Biochemist: The target is a bacterial protein of the polyketide cyclase/dehydrase and lipid transport family, and the binder is a nanobody.

Target sequence: MRRDRKLTIEVSRVAGCDPEAVMDLVRDPATWPRWQPEIVSTDGPAPLEEGDDVYGHASMLGFRVEGHSKTVAVRDDTYEEDVVVGVRMRIVYEVARDDEGRTVVTRRLSALLPGGIAGRVLSFFLKRRLTRMQNGVVEELVRQADGRARPSRRR

Starting nanobody sequence: QVQLQESGGGLVMTGGSLRLSCAVSGRTFSVYIFAWFRQAPGKEREFVSGMVAADGDTYSADSVKDRFTISRDKTKNTVYLQMNSLKPEDTAVYYCAAIAFYYSRSSYLPGVTIYWGQGTQVTVSS

Predicted starting complex, target first:
């Protein structure tokens, strides 16, 4: 049995805007602290393109850590990154319309954690914590994307 | 760099209660999870209850979740295990543990360090 454990979390929400409004936020690392409360600071280009790097600082379960993200893939409806913030993760955003034409934002997080008895306990606590965080992150992403799509700010 | 010393074990009758204490010293700022484990004779060490150091989120094994409660007094640097409705199958050496994360520069996988106390015997008589 391998000593490493894979943790996977997926969260989806409906947005009231076009998919492009969501993708604009996802591809702009300067916005990340506004909808990812665990992210303290970011330094990277916008819009993100395949191969781009983002550096910054984040909180991981009470510890401040330096973080790095590499953009793996960018498509009109998909953004994929490799992230290291104490833990190695793959994060994928998919932003697509459902059968009723609503914008659905999906965020998938996969993490590789240490194995063994301590790792089993740790994976349970991390899964609970990360699941709560991912729900909040996607909710705020949608809220901010919906706010940008409203023309009232231009009036 | 974290030291743990358990106390409060002893002999107790079935249905009784006992509170274990774990004095914590050293570099506790790196501790992610405080936990209690136990080991009965001839058996493997098993998880009992755990707590996230930063905010006190807790989880206990199903066999004890309605009877045992982990808690922490940060001002005394002490972790507790309150054990109620004790049963003979709870007889074991109880260990305090501290699980810490650190980032290894030579890999992108997290490192895990676990510190153990010396253990305290709990014996539940019929």
């Amino acid at each position: 049995m391998r000593r490493d454990r894979k943790l996977t979390i997926e969260v989806s929400r409906v947005a009231g805007c076009d998919p492009e409004a969501v993708m604009d936020l996802v591809r702009d690392p300067a916005t990340w602290p506004r909808w990812q409360p665990e992210i303290v600071s970011t330094d990277g280009p916008a819009p993100l393109e395949e191969g781009d790097d983002v550096y910054g600082h984040a909180s991981m379960l009470g510890f401040r850590v330096e973080g790095h993200s590499k953009t793996v893939a960018v498509r009109d409806d998909t953004y994929e990154e490799d992230v290291v913030v104490g833990v190695r993760m793959r994060i994928v955003y998919e932003v697509a319309r459902d059968d009723e034409g609503r914008t659905v934002v999906t965020r998938r997080l996969s993490a590789l954690l240490p194995g063994g008895i301590a790792g089993r306990v740790l994976s349970f606590f991390l899964k609970r914590r990360l699941t709560r965080m991912q729900n909040g992150v996607v909710e705020e992403l949608v809220r901010q994307a919906d706010g940008r799509a409203r023309p009232s700010r231009r009036r | 760099q974290v030291q743990l010393q358990e106390s409060g074990g002893g002999l107790v009758m079935t249905g009784g209660s006992l509170r274990l204490s774990c004095a914590v010293s050293g570099r506790t700022f790196s501790v992610y999870i405080f936990a209690w484990f136990r080991q009965a004779p001839g058996k493997e060490r098993e998880f009992v209850s755990g707590m996230v150091a930063a905010d006190g989120d807790t989880y206990s094994a199903d066999s004890v979740k309605d009877r045992f409660t982990i808690s922490r007094d940060k001002t005394k640097n002490t972790v507790y295990l309150q054990m109620n409705s004790l049963k003979p199958e709870d007889t074991a050496v109880y260990y305090c543990a501290a699980i810490a994360f650190y980032y290894s520069r030579s890999s992108y996988l997290p490192g895990v360090t676990i510190y153990w106390g010396q253990g305290t015997q709990v014996t539940v008589s019929s």

Structures and binding outcomes alike are computed from models, not measured, so every effect on binding here is a prediction. Residues are counted sequentially along each chain. The first trial pairs V52K with Y59L, both in CDR2. Would that variant bind better or worse than the starting design?

Structural biologist: Far worse, by prediction. In the starting design, Val52 packs against the target's Phe125, and Tyr59 lies against Phe124 and Phe125. The model finds no reliable placement for the variant, so its new contacts can't be read. One inference is that Lys52 brings positive charge towards a target helix already rich in arginine. The pair was tested together, so neither mutation can be blamed alone. The starting design remains the best design so far.

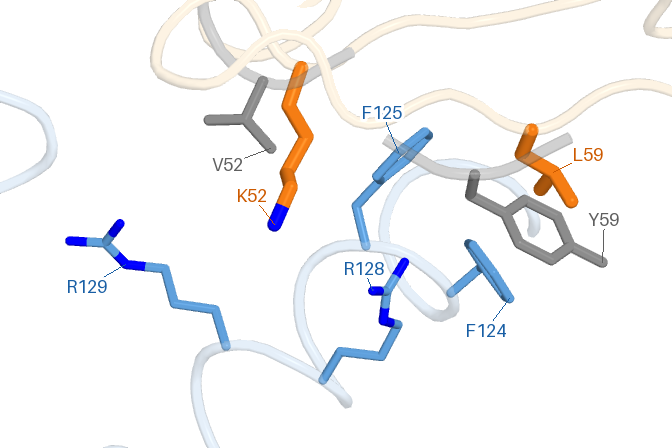
Close-up of V52K and Y59L, with the old side chains in gray, the new ones in orange and the target's Phe124, Phe125, Arg128 and Arg129 in blue. Throughout, dashed lines are the polar contacts of just the one model drawn; the description keeps to bonds found in a majority of the models.

Biochemist: Next come S30P and I33M in CDR1. Do they reduce the predicted affinity?

Structural biologist: Yes, they are predicted to reduce it. Ser30 only grazes the target's Phe63, while Ile33 packs into a greasy spot formed by Leu122 and Phe125. The variant's pose is too uncertain to show what replaces those contacts. Methionine is still hydrophobic, so lost greasiness is not an obvious explanation; its longer, more flexible chain may fit less well, though S30P could equally be responsible. The starting design stays in place.

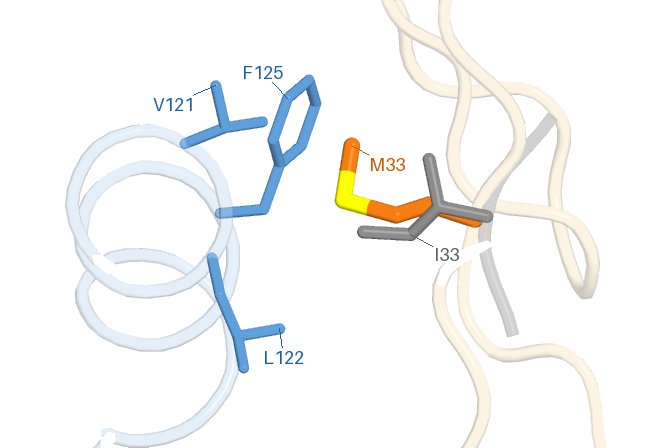
Close-up of I33M with the target's Val121, Leu122 and Phe125.

Biochemist: Trial 3 returns to CDR2 with M51F and Y59W. Could two larger aromatics boost binding?

Structural biologist: No, the prediction is weaker binding. Met51 makes only slight contact with the target's Phe125, whereas Tyr59 packs on Phe124 and Phe125. Again the modelled pose can't be trusted, so the fate of those contacts is unknown. Extra bulk may be hard to accommodate here, but the trial doesn't say at which position. Nothing is carried forward.

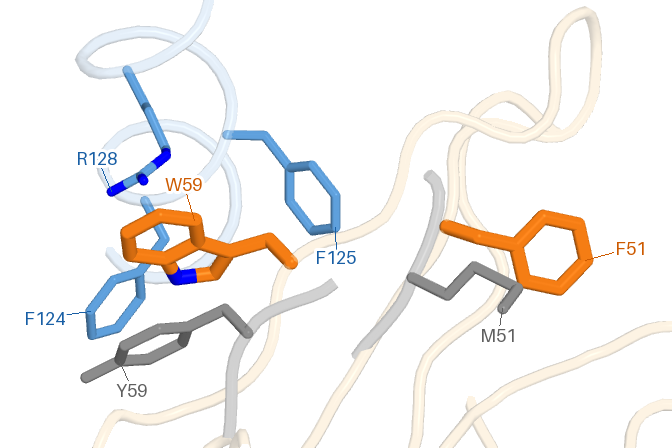
Close-up of Y59W with the target's Phe124, Phe125 and Arg128.

Biochemist: Now CDR3, with F101I and P110A. Better or worse than the best design so far?

Structural biologist: Better, according to the prediction. Yet the direct contacts shrink: Phe101 packs on the target's Leu122, while Ile101 merely brushes it, and Ala110 loses Pro110's packing on Pro114. Elsewhere in the loop, the binder's Ile99 now packs on Ala118 and Leu109 on Val87. Smaller side chains may let the loop settle differently, but that is an inference, and the two mutations aren't separated. Both are carried forward in the new best design.

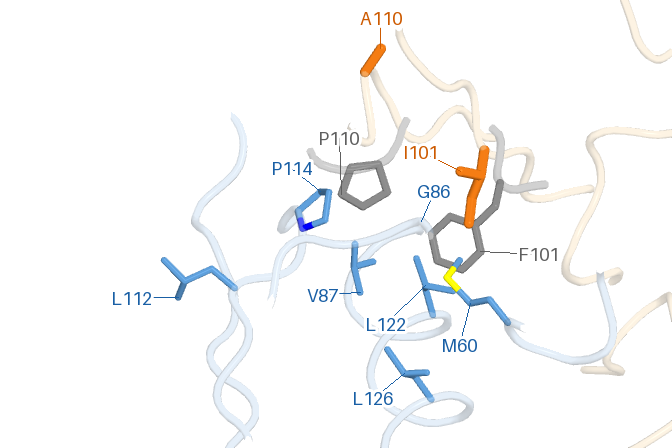
Close-up of F101I and P110A with the target's Met60, Gly86, Val87, Leu112, Pro114, Leu122 and Leu126.

Biochemist: On that background, does F29Y in CDR1 with G50I in CDR2 reduce the affinity?

Structural biologist: Yes, and the predicted loss is large. Both original residues sit at the edge of the contact, Phe29 lightly touching the target's Phe63 and Gly50 lightly touching Phe125. The model offers no dependable pose for the variant. Replacing glycine, which has no side chain to speak of, with branched isoleucine could cause crowding, but F29Y may contribute too. The best design so far is unchanged.

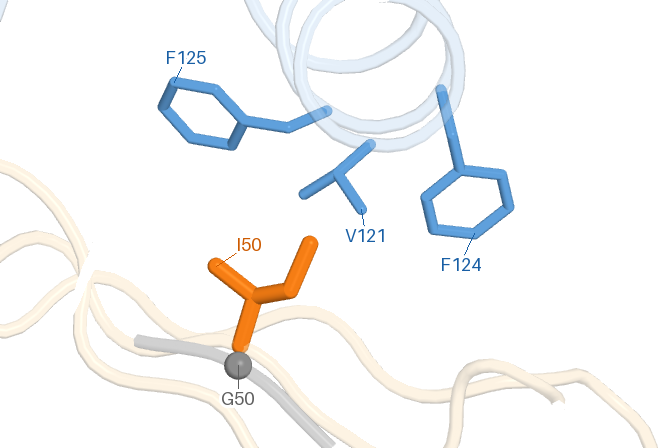
Close-up of G50I with the target's Val121, Phe124 and Phe125.

Biochemist: Could Y59R in CDR2 and Y103V in CDR3 boost binding?

Structural biologist: Probably not; predicted binding stays about level. Arg59 keeps the packing on the target's Phe124 and Phe125, and its side chain hydrogen-bonds to Phe124's backbone, but it also sits near the like-charged Arg128. Val103 only skims Val65, where Tyr103 packs on Val65 and Gly86. Nearby, Ser107 gains hydrogen bonds to Glu66 and Gly86, while Leu109 leaves Val87. These gains and losses may roughly cancel. The pair is not adopted.

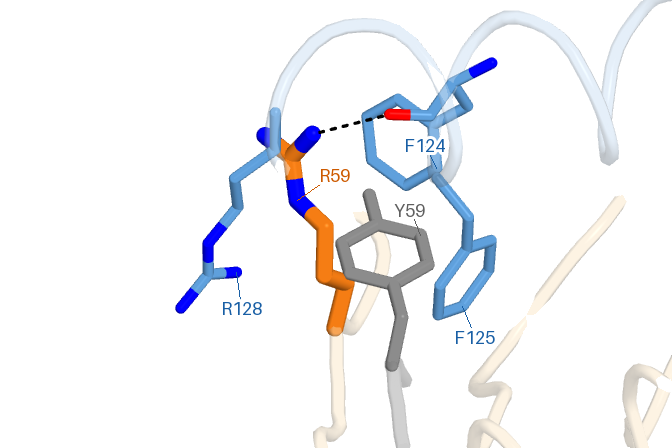
Close-up of Y59R with the target's Phe124, Phe125 and Arg128.

Biochemist: The same two positions again, now as Y59W and Y103T. Better or worse?

Structural biologist: Worse, the model predicts. Trp59 still packs on the target's Phe124 and Phe125, so the visible change is in CDR3: Thr103 barely reaches Gly86, giving up Tyr103's packing on Val65, and Leu109 again loses Val87. A small polar side chain may cover this surface poorly, although Trp59 can't be cleared. The best design so far stands.

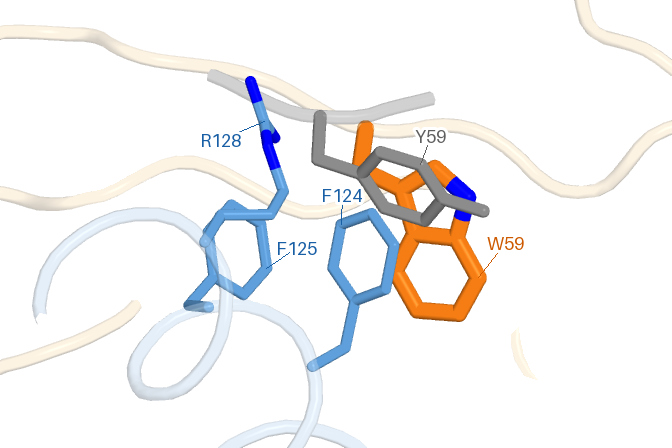
Close-up of Y59W, tested with Y103T, and the target's Phe124, Phe125 and Arg128.

Biochemist: Trial 8 combines D57E in CDR2 with L109T in CDR3. Do they lower the affinity?

Structural biologist: No, they are predicted to raise it. Asp57 forms a salt bridge with the target's Arg128; Glu57 instead bridges Arg129 and Arg132. In CDR3, Leu109 packs on Val87, while Thr109 packs on Val84. Glutamate keeps the negative charge on a longer side chain, which may suit this arginine-rich helix, but L109T could share the credit. Both mutations enter the new best design.

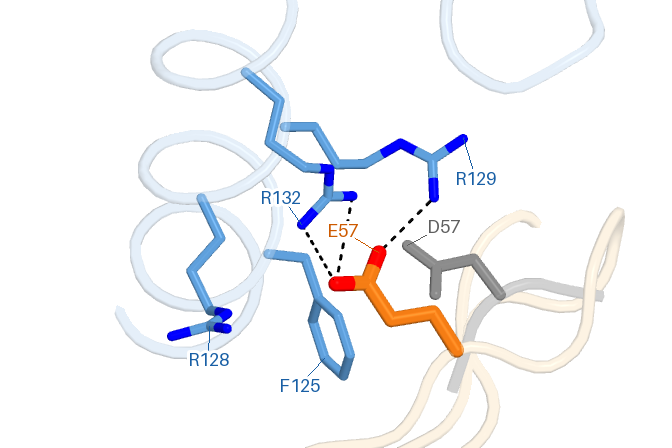
Close-up of D57E with the target's Phe125, Arg128, Arg129 and Arg132.

Biochemist: Could S30T and I33T in CDR1 boost binding?

Structural biologist: No, binding is predicted to weaken. Residue 30 has no steady target contact before or after. Ile33, however, packs on the target's Val121, Leu122 and Phe125, and Thr33 keeps only Phe125. Tyr59 also loses its packing on Arg128. A smaller, more polar side chain plausibly fills this hydrophobic site less well. Ile33 and Ser30 are retained.

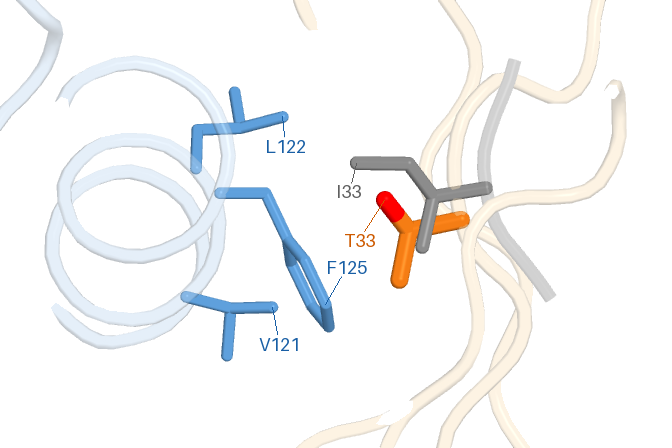
Close-up of I33T with the target's Val121, Leu122 and Phe125.

Biochemist: In CDR3, would I99F with Y108E bind better or worse?

Structural biologist: Far worse, by prediction. Phe99 keeps Ile99's packing on the target's Ala118 and Val121. Tyr108, by contrast, spreads across Tyr55, Glu66, Gly67, His68 and Val84, and its backbone pairs with Gly86. Glu108 just touches Val84 and Arg88. Ala110 also loses its backbone pairing with Gly86. Losing the broad aromatic surface is a likely factor, though I99F was present too. The best design so far is kept.

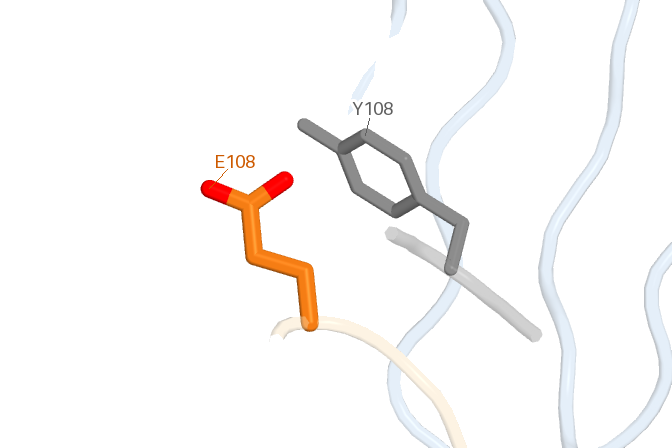
Close-up of Y108E, with the old binder laid onto the new pose; no target residue is close enough to be drawn.

Biochemist: Does Y103F with T109N, also in CDR3, reduce the affinity?

Structural biologist: Yes, a reduction is predicted. Tyr103 packs on the target's Val65 and Glu66, and its side chain hydrogen-bonds to Glu66's backbone. Phe103 still packs on Val65, and on Val85 and Gly86, but lacks the hydroxyl needed for that bond. Asn109 loses Thr109's contact with Val84, and Tyr108 gives up Tyr55, Glu66 and Gly67. The missing hydroxyl may matter, but T109N clouds the verdict. Neither mutation goes forward.

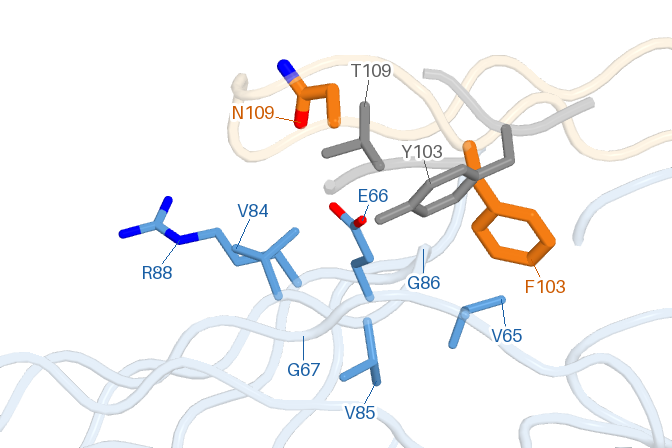
Close-up of Y103F and T109N with the target's Val65, Glu66, Gly67, Val84, Val85, Gly86 and Arg88.

Biochemist: Could D55S in CDR2 and R105L in CDR3 boost binding?

Structural biologist: No, a large loss is predicted. Asp55 forms a salt bridge with the target's Arg129, and Arg105 forms one with Glu66. Ser55 and Leu105 make no steady contact, and Glu57 loses its bridge to Arg129 as well. Losing complementary charges on both sides of the interface fits the result, but doesn't show which loss weighs more. The best design so far keeps both charged residues.

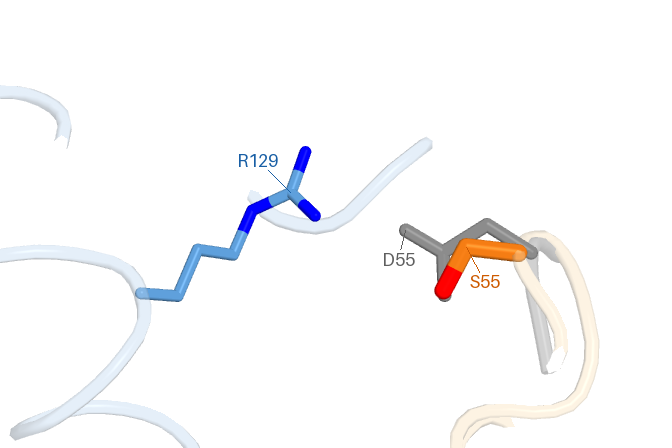
Close-up of D55S with the target's Arg129.

Biochemist: Would Y59A in CDR2 plus T109A in CDR3 be better or worse?

Structural biologist: Neither; binding is predicted to be about the same. Ala59 still packs on the target's Phe124 and Phe125, though not on Arg128 as Tyr59 does. Ala109 only lightly touches Val84 and Gly86, where Thr109 packs on Val84. Tyr32 picks up Leu122, which may help compensate. With no predicted gain, the best design so far remains.

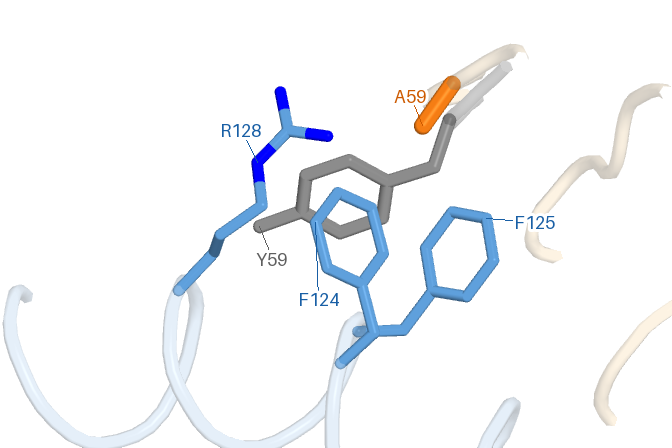
Close-up of Y59A with the target's Phe124, Phe125 and Arg128.

Biochemist: Back to CDR1, with S30Y and I33E. Do these reduce the affinity?

Structural biologist: Yes, severely, in the prediction. Ser30 has no steady contact to lose, but Ile33 packs on the target's Val121, Leu122 and Phe125. The variant has no trustworthy modelled pose, so its contacts remain unknown. Putting a negative charge into that hydrophobic site is a plausible cause, with S30Y as a possible accomplice. Both original residues stay.

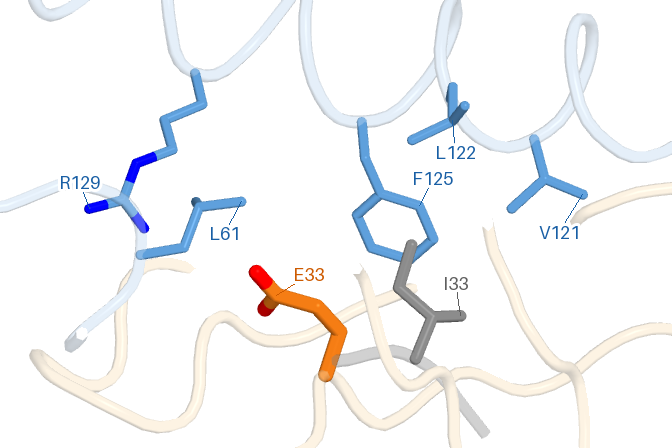
Close-up of I33E with the target's Leu61, Val121, Leu122, Phe125 and Arg129.

Biochemist: Could Y32M in CDR1 with R105Y in CDR3 boost binding?

Structural biologist: Unlikely; it is predicted to stay about level. Met32 keeps Tyr32's packing on the target's Leu61 and Phe63 and adds Leu122. Tyr105 packs on Glu66 but gives up Arg105's salt bridge. The added hydrophobic contact may offset that lost charge pairing. The pair is not carried forward.

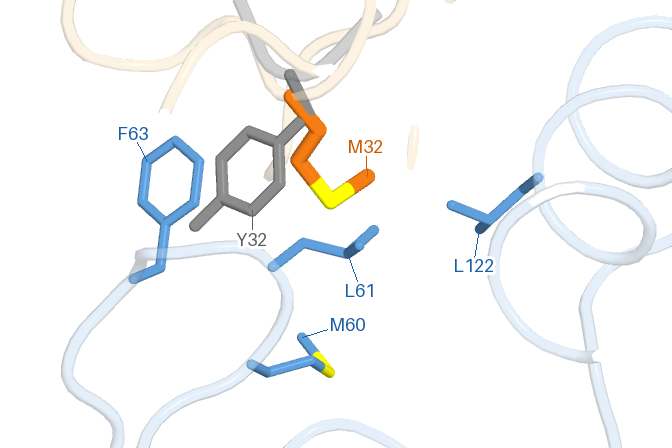
Close-up of Y32M with the target's Met60, Leu61, Phe63 and Leu122.

Biochemist: And Y32L in CDR1 with T58A in CDR2: better or worse?

Structural biologist: Better, by prediction. Leu32 retains the packing on the target's Leu61 and Phe63, while Ala58 drops only Thr58's faint touch on Phe125. The binder's Ile101 now packs on Phe63 too. Leucine suits this hydrophobic patch, but the modest contact changes don't fully explain the gain or isolate its source. Both mutations are carried forward.

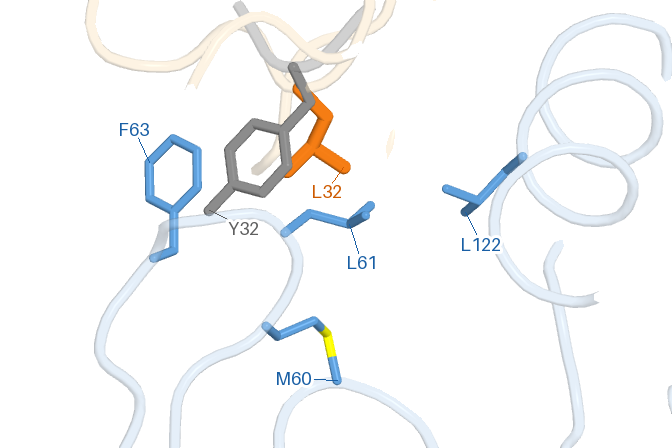
Close-up of Y32L with the target's Met60, Leu61, Phe63 and Leu122.

Biochemist: Which design finishes as the overall best?

Structural biologist: This last one, carrying Y32L, D57E, T58A, F101I, L109T and P110A. It is predicted to bind far better than the starting design, with moderate confidence in its modelled interface.

Final nanobody sequence: QVQLQESGGGLVMTGGSLRLSCAVSGRTFSVLIFAWFRQAPGKEREFVSGMVAADGEAYSADSVKDRFTISRDKTKNTVYLQMNSLKPEDTAVYYCAAIAIYYSRSSYTAGVTIYWGQGTQVTVSS

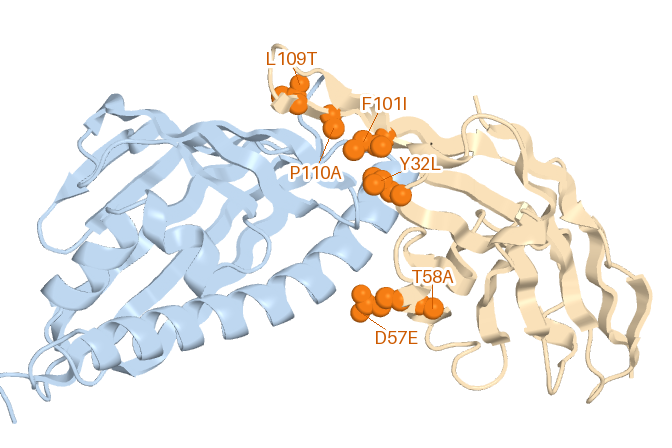
The whole final complex, with the target in pale blue, the binder in pale orange and the side chains that differ from the start as orange spheres.

Biochemist: What, then, does this target want from a binder?

Structural biologist: The predictions favor a hydrophobic centre flanked by matched charges. At position 33, keep isoleucine against the target's Val121, Leu122 and Phe125: methionine, threonine and glutamate all lose, though always alongside a change at Ser30. At 32, leucine suits Leu61 and Phe63, and methionine appears tolerable.

In CDR2, keep acids at 55 and 57 facing the target's arginines. Be wary of lysine at 52 and of bulk at 50, although both warnings come from paired mutations. Position 59 is more forgiving: arginine and alanine hold level in their pairs, while both tryptophan pairs and the leucine pair lose.

In CDR3, keep Tyr108 for its broad contact and avoid glutamate there. Tyr103 is the safer choice beside Val65 and Glu66, though valine holds level in one pair. Arg105 matches Glu66, but tyrosine can apparently stand in when Met32 is present. Isoleucine at 101, threonine at 109 and alanine at 110 all belong to winning pairs, so their separate contributions remain open.